The target is a lipoyl-binding domain-containing protein from Amycolatopsis.

Target sequence: MESGIRVSVESAEPALAGTVVCVVRCLGGPVSVGDVFELATLEHDADAPIDLRVTSIQRYDHAVDSLEPPHTAKLELKGQGMSLLARARELRGSAGAGHAGFCRWSGS

Starting nanobody, numbered sequentially along the chain: QVQLQESGGGLVQPGGSLRLSCAASGTITNIFGGGWYRQAPGKERELVASILRSGKAGYAESVEGRFTISRDNVKNTLYLQMNSLKPEDTAMYYCRDRETGSWGQGTQVTVSS

Here is the predicted structure of the unmutated complex.
Amino acid sequence: MESGIRVSVESAEPALAGTVVCVVRCLGGPVSVGDVFELATLEHDADAPIDLRVTSIQRYDHAVDSLEPPHTAKLELKGQGMSLLARARELRGSAGAGHAGFCRWSGS
Amino acid sequence: QVQLQESGGGLVQPGGSLRLSCAASGTITNIFGGGWYRQAPGKERELVASILRSGKAGYAESVEGRFTISRDNVKNTLYLQMNSLKPEDTAMYYCRDRETGSWGQGTQVTVSS
């Protein structure tokens, strides 16, 4: 059914403006600027909640709009849970191409 | 538009349990990711639990093993089952819809001996 966004975390470093830059490998995507990671799998296999938005993607020092498997990139992330990234091995979220065909749960 | 309403809070003794509900109203569309947050007086709002569209869930270390997030897509309701409550769990609890970024009004949980 649903394919989500999923990356492995190779490294994470604090950056300016209260963000974190992660070197990641895309395992499930595409991952786009604006997408949100909602869970981090930590090195001891616990899943922790995060709310981290992709603010930029860079491949080989060039900004790109998206990242597809199996490629690597630097992601700049902002939001809650940045402190967990030093212990995270994977990040997961819902599919981020919410512009096309994606429906969300909303109360009515 | 999405409107979120939390309920189920209250006063409970340490070791007790509560089940929080977050009912969403408005036009039903599809499944989303969502989460529960809490804010104690004088503290920043913190993320307690998240659930993905796939149903995979994660928990803050402080509540792991005691809290369970779940959802009912037919009722458009997100739940937080809280067991083995401690005074440190005292806070206003909020749900948030990931898609819209909307917040509920909150429901107070007070754990007091």

All structures and outcomes here are computed predictions, and none has been measured.

Problem: In the binder's CDR2, L52 rests against target E38, L39, R92 and G93, while R53 grazes target E2, S94 and F102. What does L52V+R53Y do?

Solution: Predicted affinity decreases. V52 no longer reaches G93, Y53 leans on target S3, and the binder shifts, gaining some contacts but losing the backbone hydrogen bond from its Y59 to target D47. Valine may be too short, though either change could be responsible.

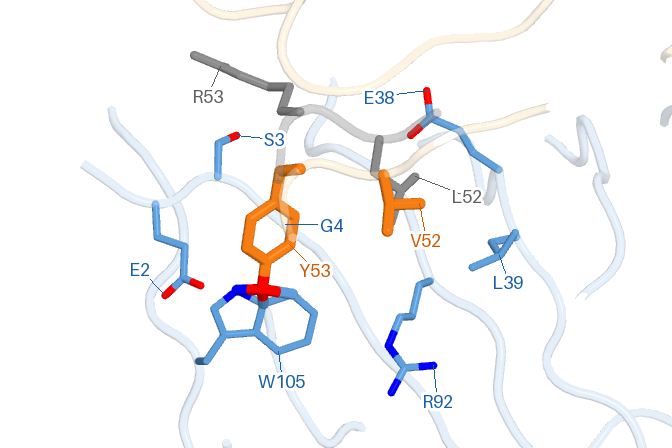
L52V+R53Y near target E2, S3, E38, L39 and R92, with old side chains gray, new ones orange and the target blue. In every panel, a dashed line is a polar contact in that particular model; the text follows the consensus of the predictions, so the two can differ.

Problem: Binder K56 lies against target L39 and R92 and forms a salt bridge with D47. How does R53W+K56N fare, which also replaces the lightly engaged binder R53?

Solution: It comes out behind in the prediction. The W53 backbone bonds to target S94, but N56 only brushes L39 and R92, and binder L47 and Y59 lose backbone bonds. A short, neutral asparagine cannot keep the salt bridge, which may explain part of the cost.

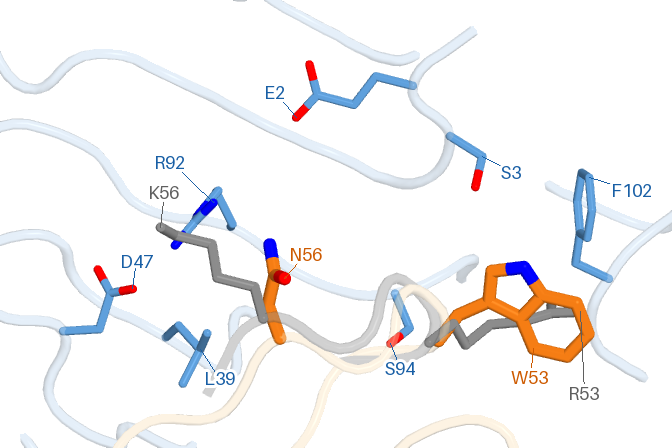
R53W+K56N near target L39, D47, R92, S94 and F102.

Problem: I28, in the binder's CDR1, has no lasting contact with the target. What follows from I28V?

Solution: Predicted affinity is about the same. V28 also stays clear of the target, so the missing methyl group probably matters little. A new salt bridge between binder R98 and target D51 brings no evident benefit.

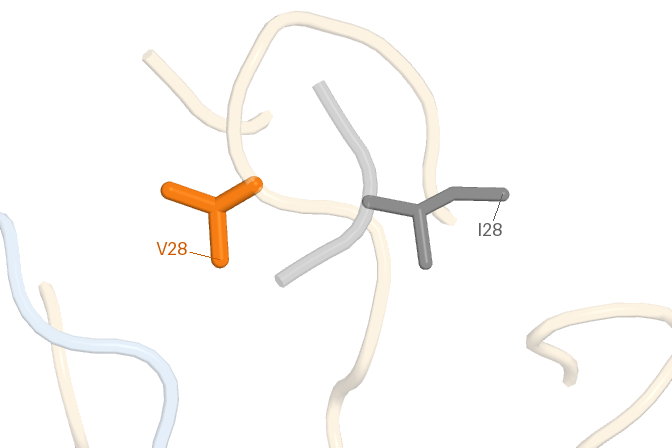
I28V with the old binder laid onto the new pose and no target residue close enough to draw.

Problem: G58, in the binder's CDR2, lightly touches target L39, D47, A48 and P49. What is the effect of G58S?

Solution: Predicted affinity decreases sharply, and no reliable pose emerges. Glycine has no side chain, so even serine may crowd this close approach.

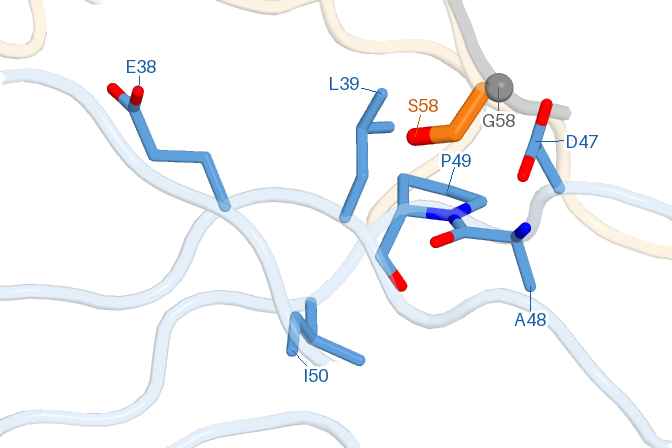
G58S laid onto the earlier pose, near target L39, D47, A48 and P49.

Problem: How does G58N, a longer polar side chain beside those same target residues, compare with glycine?

Solution: This candidate also falls far behind in the prediction, with its placement uncertain. Both results suggest that the position needs glycine's small size or its backbone freedom.

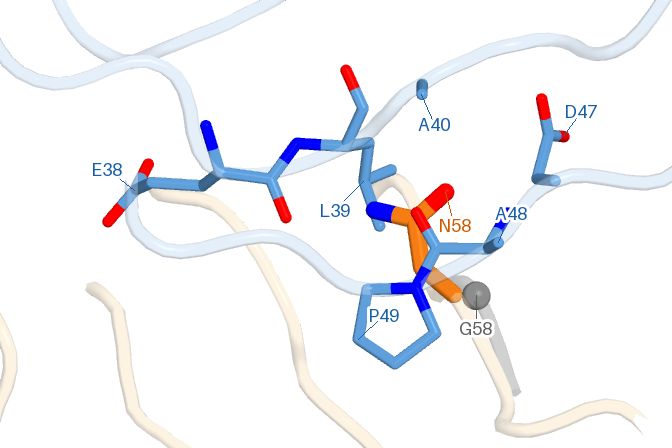
G58N laid onto the earlier pose, near target L39, A40, D47, A48 and P49.

Problem: Binder I31 makes no steady contact, and binder S50 sits against target P49. What happens with I31L+S50L?

Solution: Predicted affinity is much lower, and the binder has no dependable pose. Leucine may be too bulky for the space beside P49, although the two changes are not tested separately.

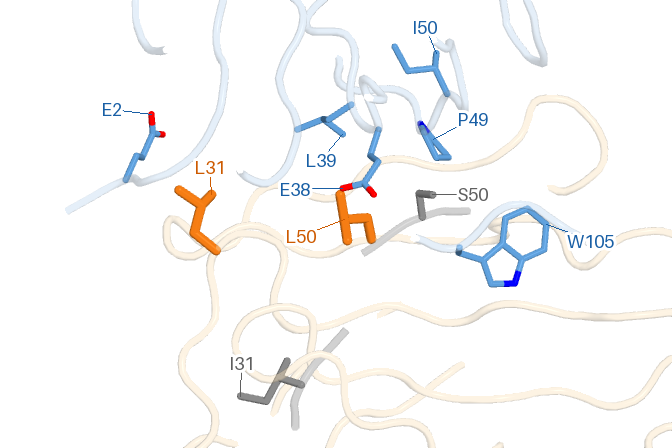
I31L+S50L near target E38, L39, P49, I50 and W105.

Problem: The running best is still the starting design, with binder I28 out of steady contact. What does I28A do?

Solution: The prediction is essentially level. A28 does not engage the target, and the bridge from binder R98 to target D51 appears again. In this design, side-chain size at 28 seems unimportant.

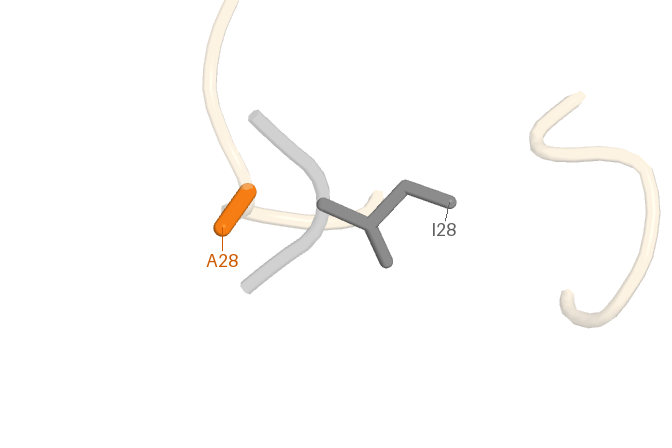
I28A with the old binder laid onto the new pose and no target residue within drawing range.

Problem: Neighbouring binder T27 has no regular partner on the target either. How does T27Q fare?

Solution: Predicted affinity hardly moves. The pose shifts and binder R98 again pairs with target D51, but Q27 finds no partner, which probably explains the tie.

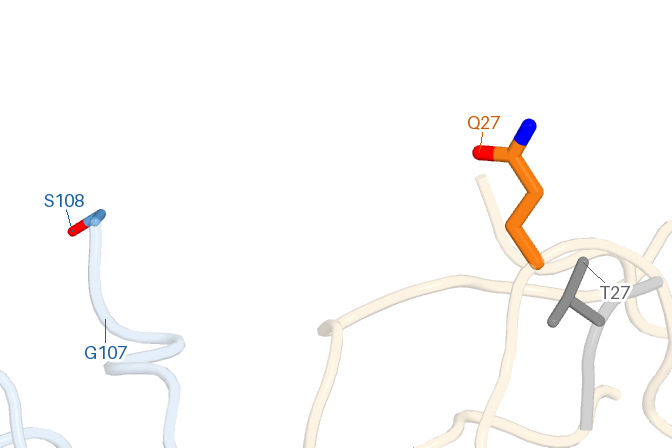
T27Q near target G107 and S108.

Problem: Binder F32 lacks a steady contact, while R98 in CDR3 lies against target E38 and forms a salt bridge with it. What is expected of F32Y+R98N?

Solution: The pair is expected to reduce affinity. The binder takes a different pose, with N98 on target P49 and Y32 unengaged. Losing the positive charge that pairs with E38 is the likely cause.

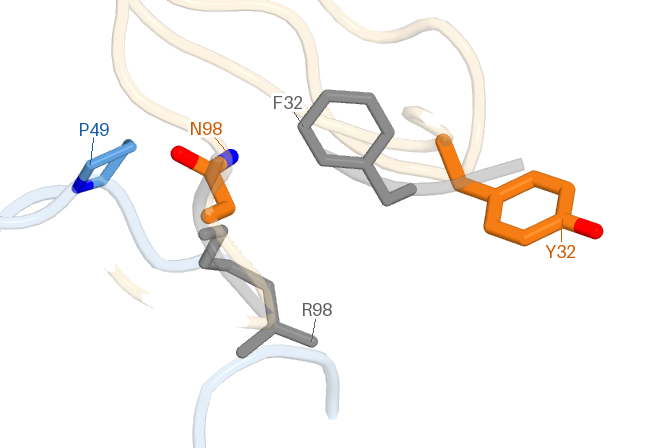
F32Y+R98N near target P49, with the old binder laid onto the new pose.

Problem: What about F32Y+K56R, which alters the same unengaged binder F32 along with the lysine that touches target L39, D47 and R92?

Solution: Predicted affinity increases, and this candidate becomes the running best. R56 keeps the packing and the D47 salt bridge, and still sits near the like charge of R92, while Y32 shows no steady contact. Arginine's broad charged tip may suit the site, but the contacts do not explain the gain or assign it to either change.

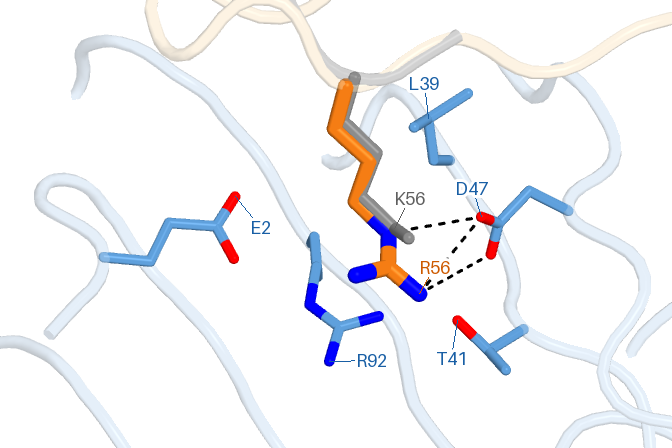
K56R near target L39, T41, D47 and R92.

Problem: R96, in the binder's CDR3, forms a salt bridge with target D51. Where does R96H leave the design?

Solution: Predicted affinity is lower. H96 only skims D51. Histidine is shorter and mostly neutral, so it probably offers neither the reach nor the charge for this aspartate.

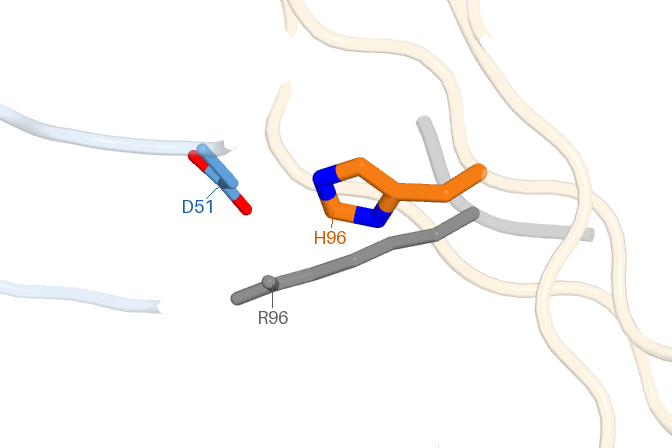
R96H beside target D51.

Problem: In the running best, binder R53 hydrogen-bonds through its backbone to target S94. What does R53L do?

Solution: It comes out ahead in the prediction and joins F32Y+K56R in the running best. L53 keeps the backbone bond and nestles against target S94 and F102. The pose shifts: binder G34 and S50 gain hydrogen bonds to target E38, and binder Y37 packs against D51, while binder L47 loses its bond to Q80. A compact nonpolar side chain may let the loop seat more closely.

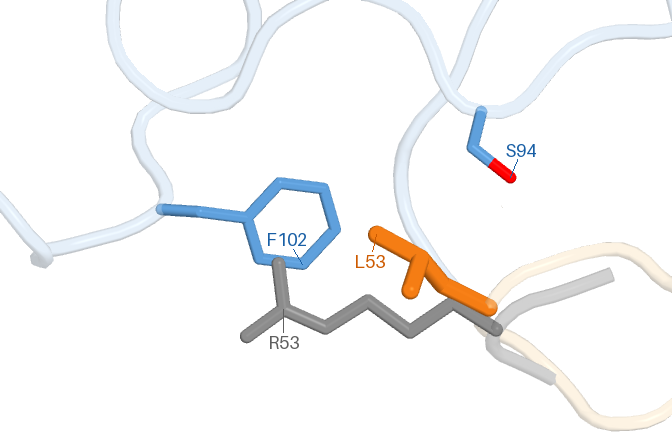
R53L beside target S94 and F102.

Problem: Binder R98 now packs against and forms salt bridges with both target E38 and D51, and also makes a backbone hydrogen bond with target R53. How does R98F compare?

Solution: Predicted affinity decreases steeply, and no trustworthy pose is found. A neutral aromatic ring would leave two carboxylates without their shared partner, a likely reason for the drop.

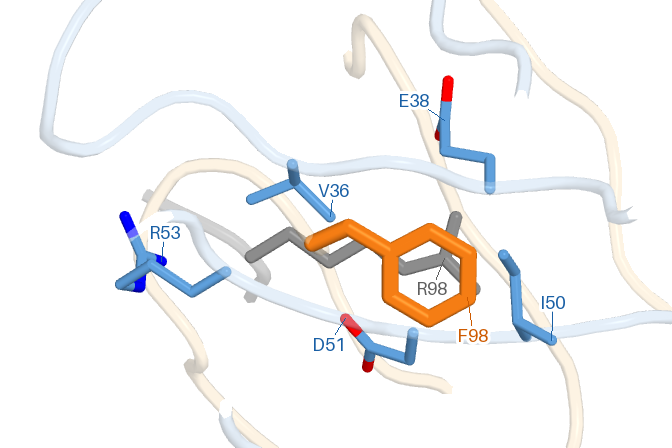
R98F laid onto the earlier pose, near target V36, E38, I50, D51 and R53.

Problem: Binder Y32 has by now settled against target V36 and A95, and binder L52 still covers target E38, L39, R92 and G93. What comes of Y32K+L52A?

Solution: The pair is expected to reduce affinity greatly. K32 loses steady contact, and A52 just brushes E38 and L39. As the pose shifts, binder G34 and L53 lose their backbone bonds and R98 its bridge to target D51. Both changes remove packing, so both may contribute.

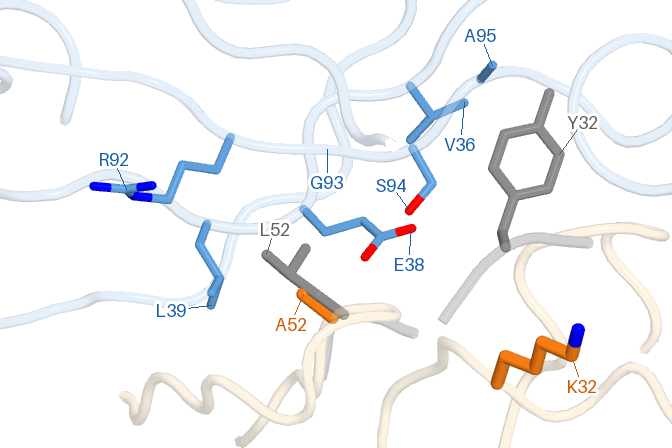
Y32K+L52A near target V36, E38, L39, R92, G93 and A95.

Problem: Binder G101, in CDR3, has no stable target contact, whereas L52 fills the patch just described. What does L52T+G101L do?

Solution: It lands far behind in the prediction. T52 touches only target L39, and L101 stays out of contact. The shifted binder loses the bond from its G34 to target E38, and the Y37 packing and R96 salt bridge at target D51. Every candidate with a smaller residue at 52 trails, suggesting that leucine's reach matters, though each carries a second change.

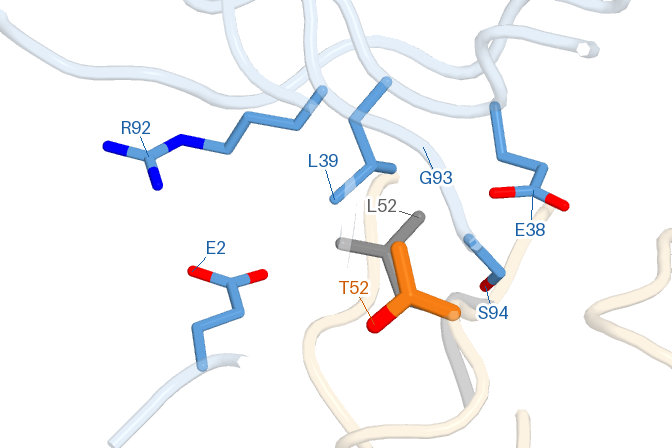
L52T near target E38, L39, R92 and G93.

Problem: The backbone of G33, in the binder's CDR1, hydrogen-bonds to target E38. What is the effect of G33D?

Solution: Predicted affinity is far lower, with no well-defined pose. Aspartate would put bulk and a negative charge next to a glutamate, and might also strain a backbone shape that glycine allows.

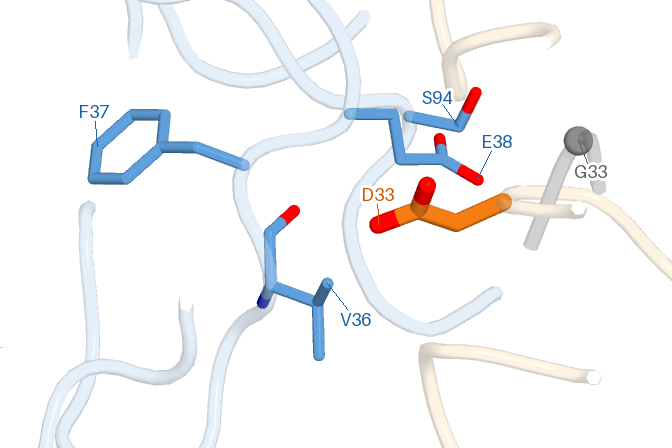
G33D laid onto the earlier pose, near target V36, F37, E38 and S94.

Problem: Binder R98 spans target E38 and D51. How does R98K, another positively charged side chain, fare there?

Solution: Predicted affinity decreases. K98 lies against target V36, E38 and D51 and bonds to the I50 backbone, but forms neither salt bridge. Charge alone seems insufficient; arginine's wide guanidinium group is probably what lets one residue engage both acids.

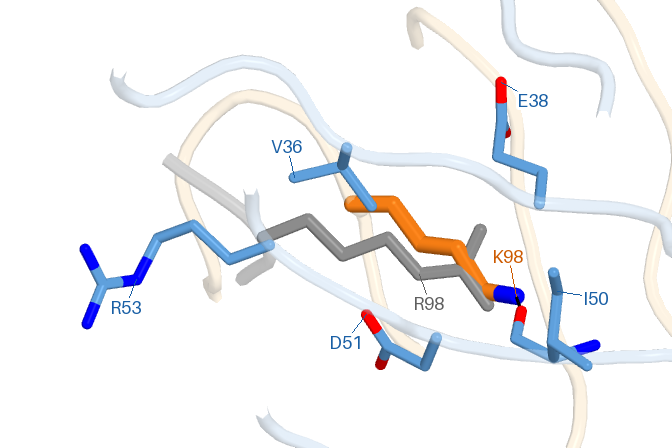
R98K near target V36, E38, I50, D51 and R53.

Problem: In the running best, binder I31 makes glancing contact with target S94 and A95. What does I31K do?

Solution: The change is expected to enhance affinity and is kept. K31 forms a salt bridge with target D35 and packs against A95. Binder Y32 gains a hydrogen bond to the backbone of target V36, and binder L47 rests on Q80. Lysine likely helps by reaching an acid that isoleucine cannot pair with.

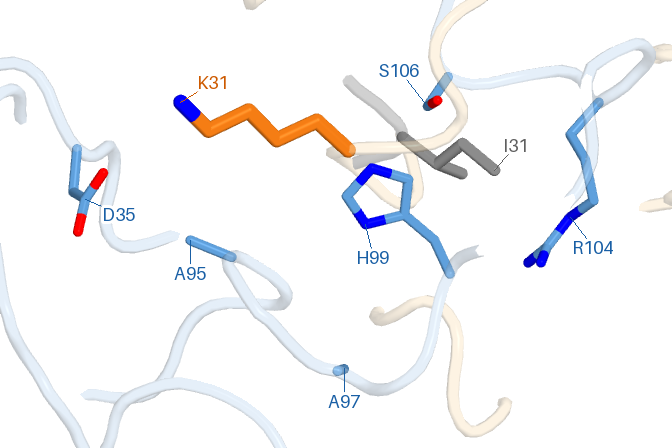
I31K near target D35, A95, A97 and R104.

The best design overall carries I31K+F32Y+R53L+K56R. Its predicted affinity is much higher than that of the starting nanobody, and its interface is modelled with confidence.

Final sequence: QVQLQESGGGLVQPGGSLRLSCAASGTITNKYGGGWYRQAPGKERELVASILLSGRAGYAESVEGRFTISRDNVKNTLYLQMNSLKPEDTAMYYCRDRETGSWGQGTQVTVSS

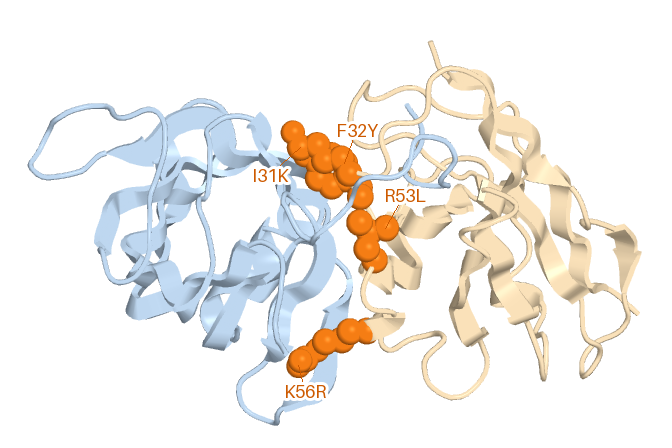
The whole final complex, with the target pale blue, the binder pale orange and the side chains that differ from the start as orange spheres.

The predictions favor a binder that meets this target's acids with long, positive side chains: K31 for target D35, R56 for D47, R96 for D51, and R98 for both E38 and D51. At 98, even lysine falls short of arginine.

Between these charges, they favor close packing. Binder L52 covers target E38, L39, R92 and G93, L53 sits on S94, Y32 on V36 and E38, and L47 on P49, I50, D51 and Q80. Hydrogen bonds tie binder G33, G34 and S50 to target E38, Y37 to D51, and Y59 to D47. In the final model, binder A24, I28, N30, R71, N73 and N76 also meet the target's tail around R104 and W105, so the early tolerance at 28 may no longer hold.

The predictions argue against adding side chains at binder G33 or G58 and against replacing R96 or R98. Less certainly, since the evidence comes from paired changes, they also disfavor shrinking L52, enlarging S50 or removing the charge at 56.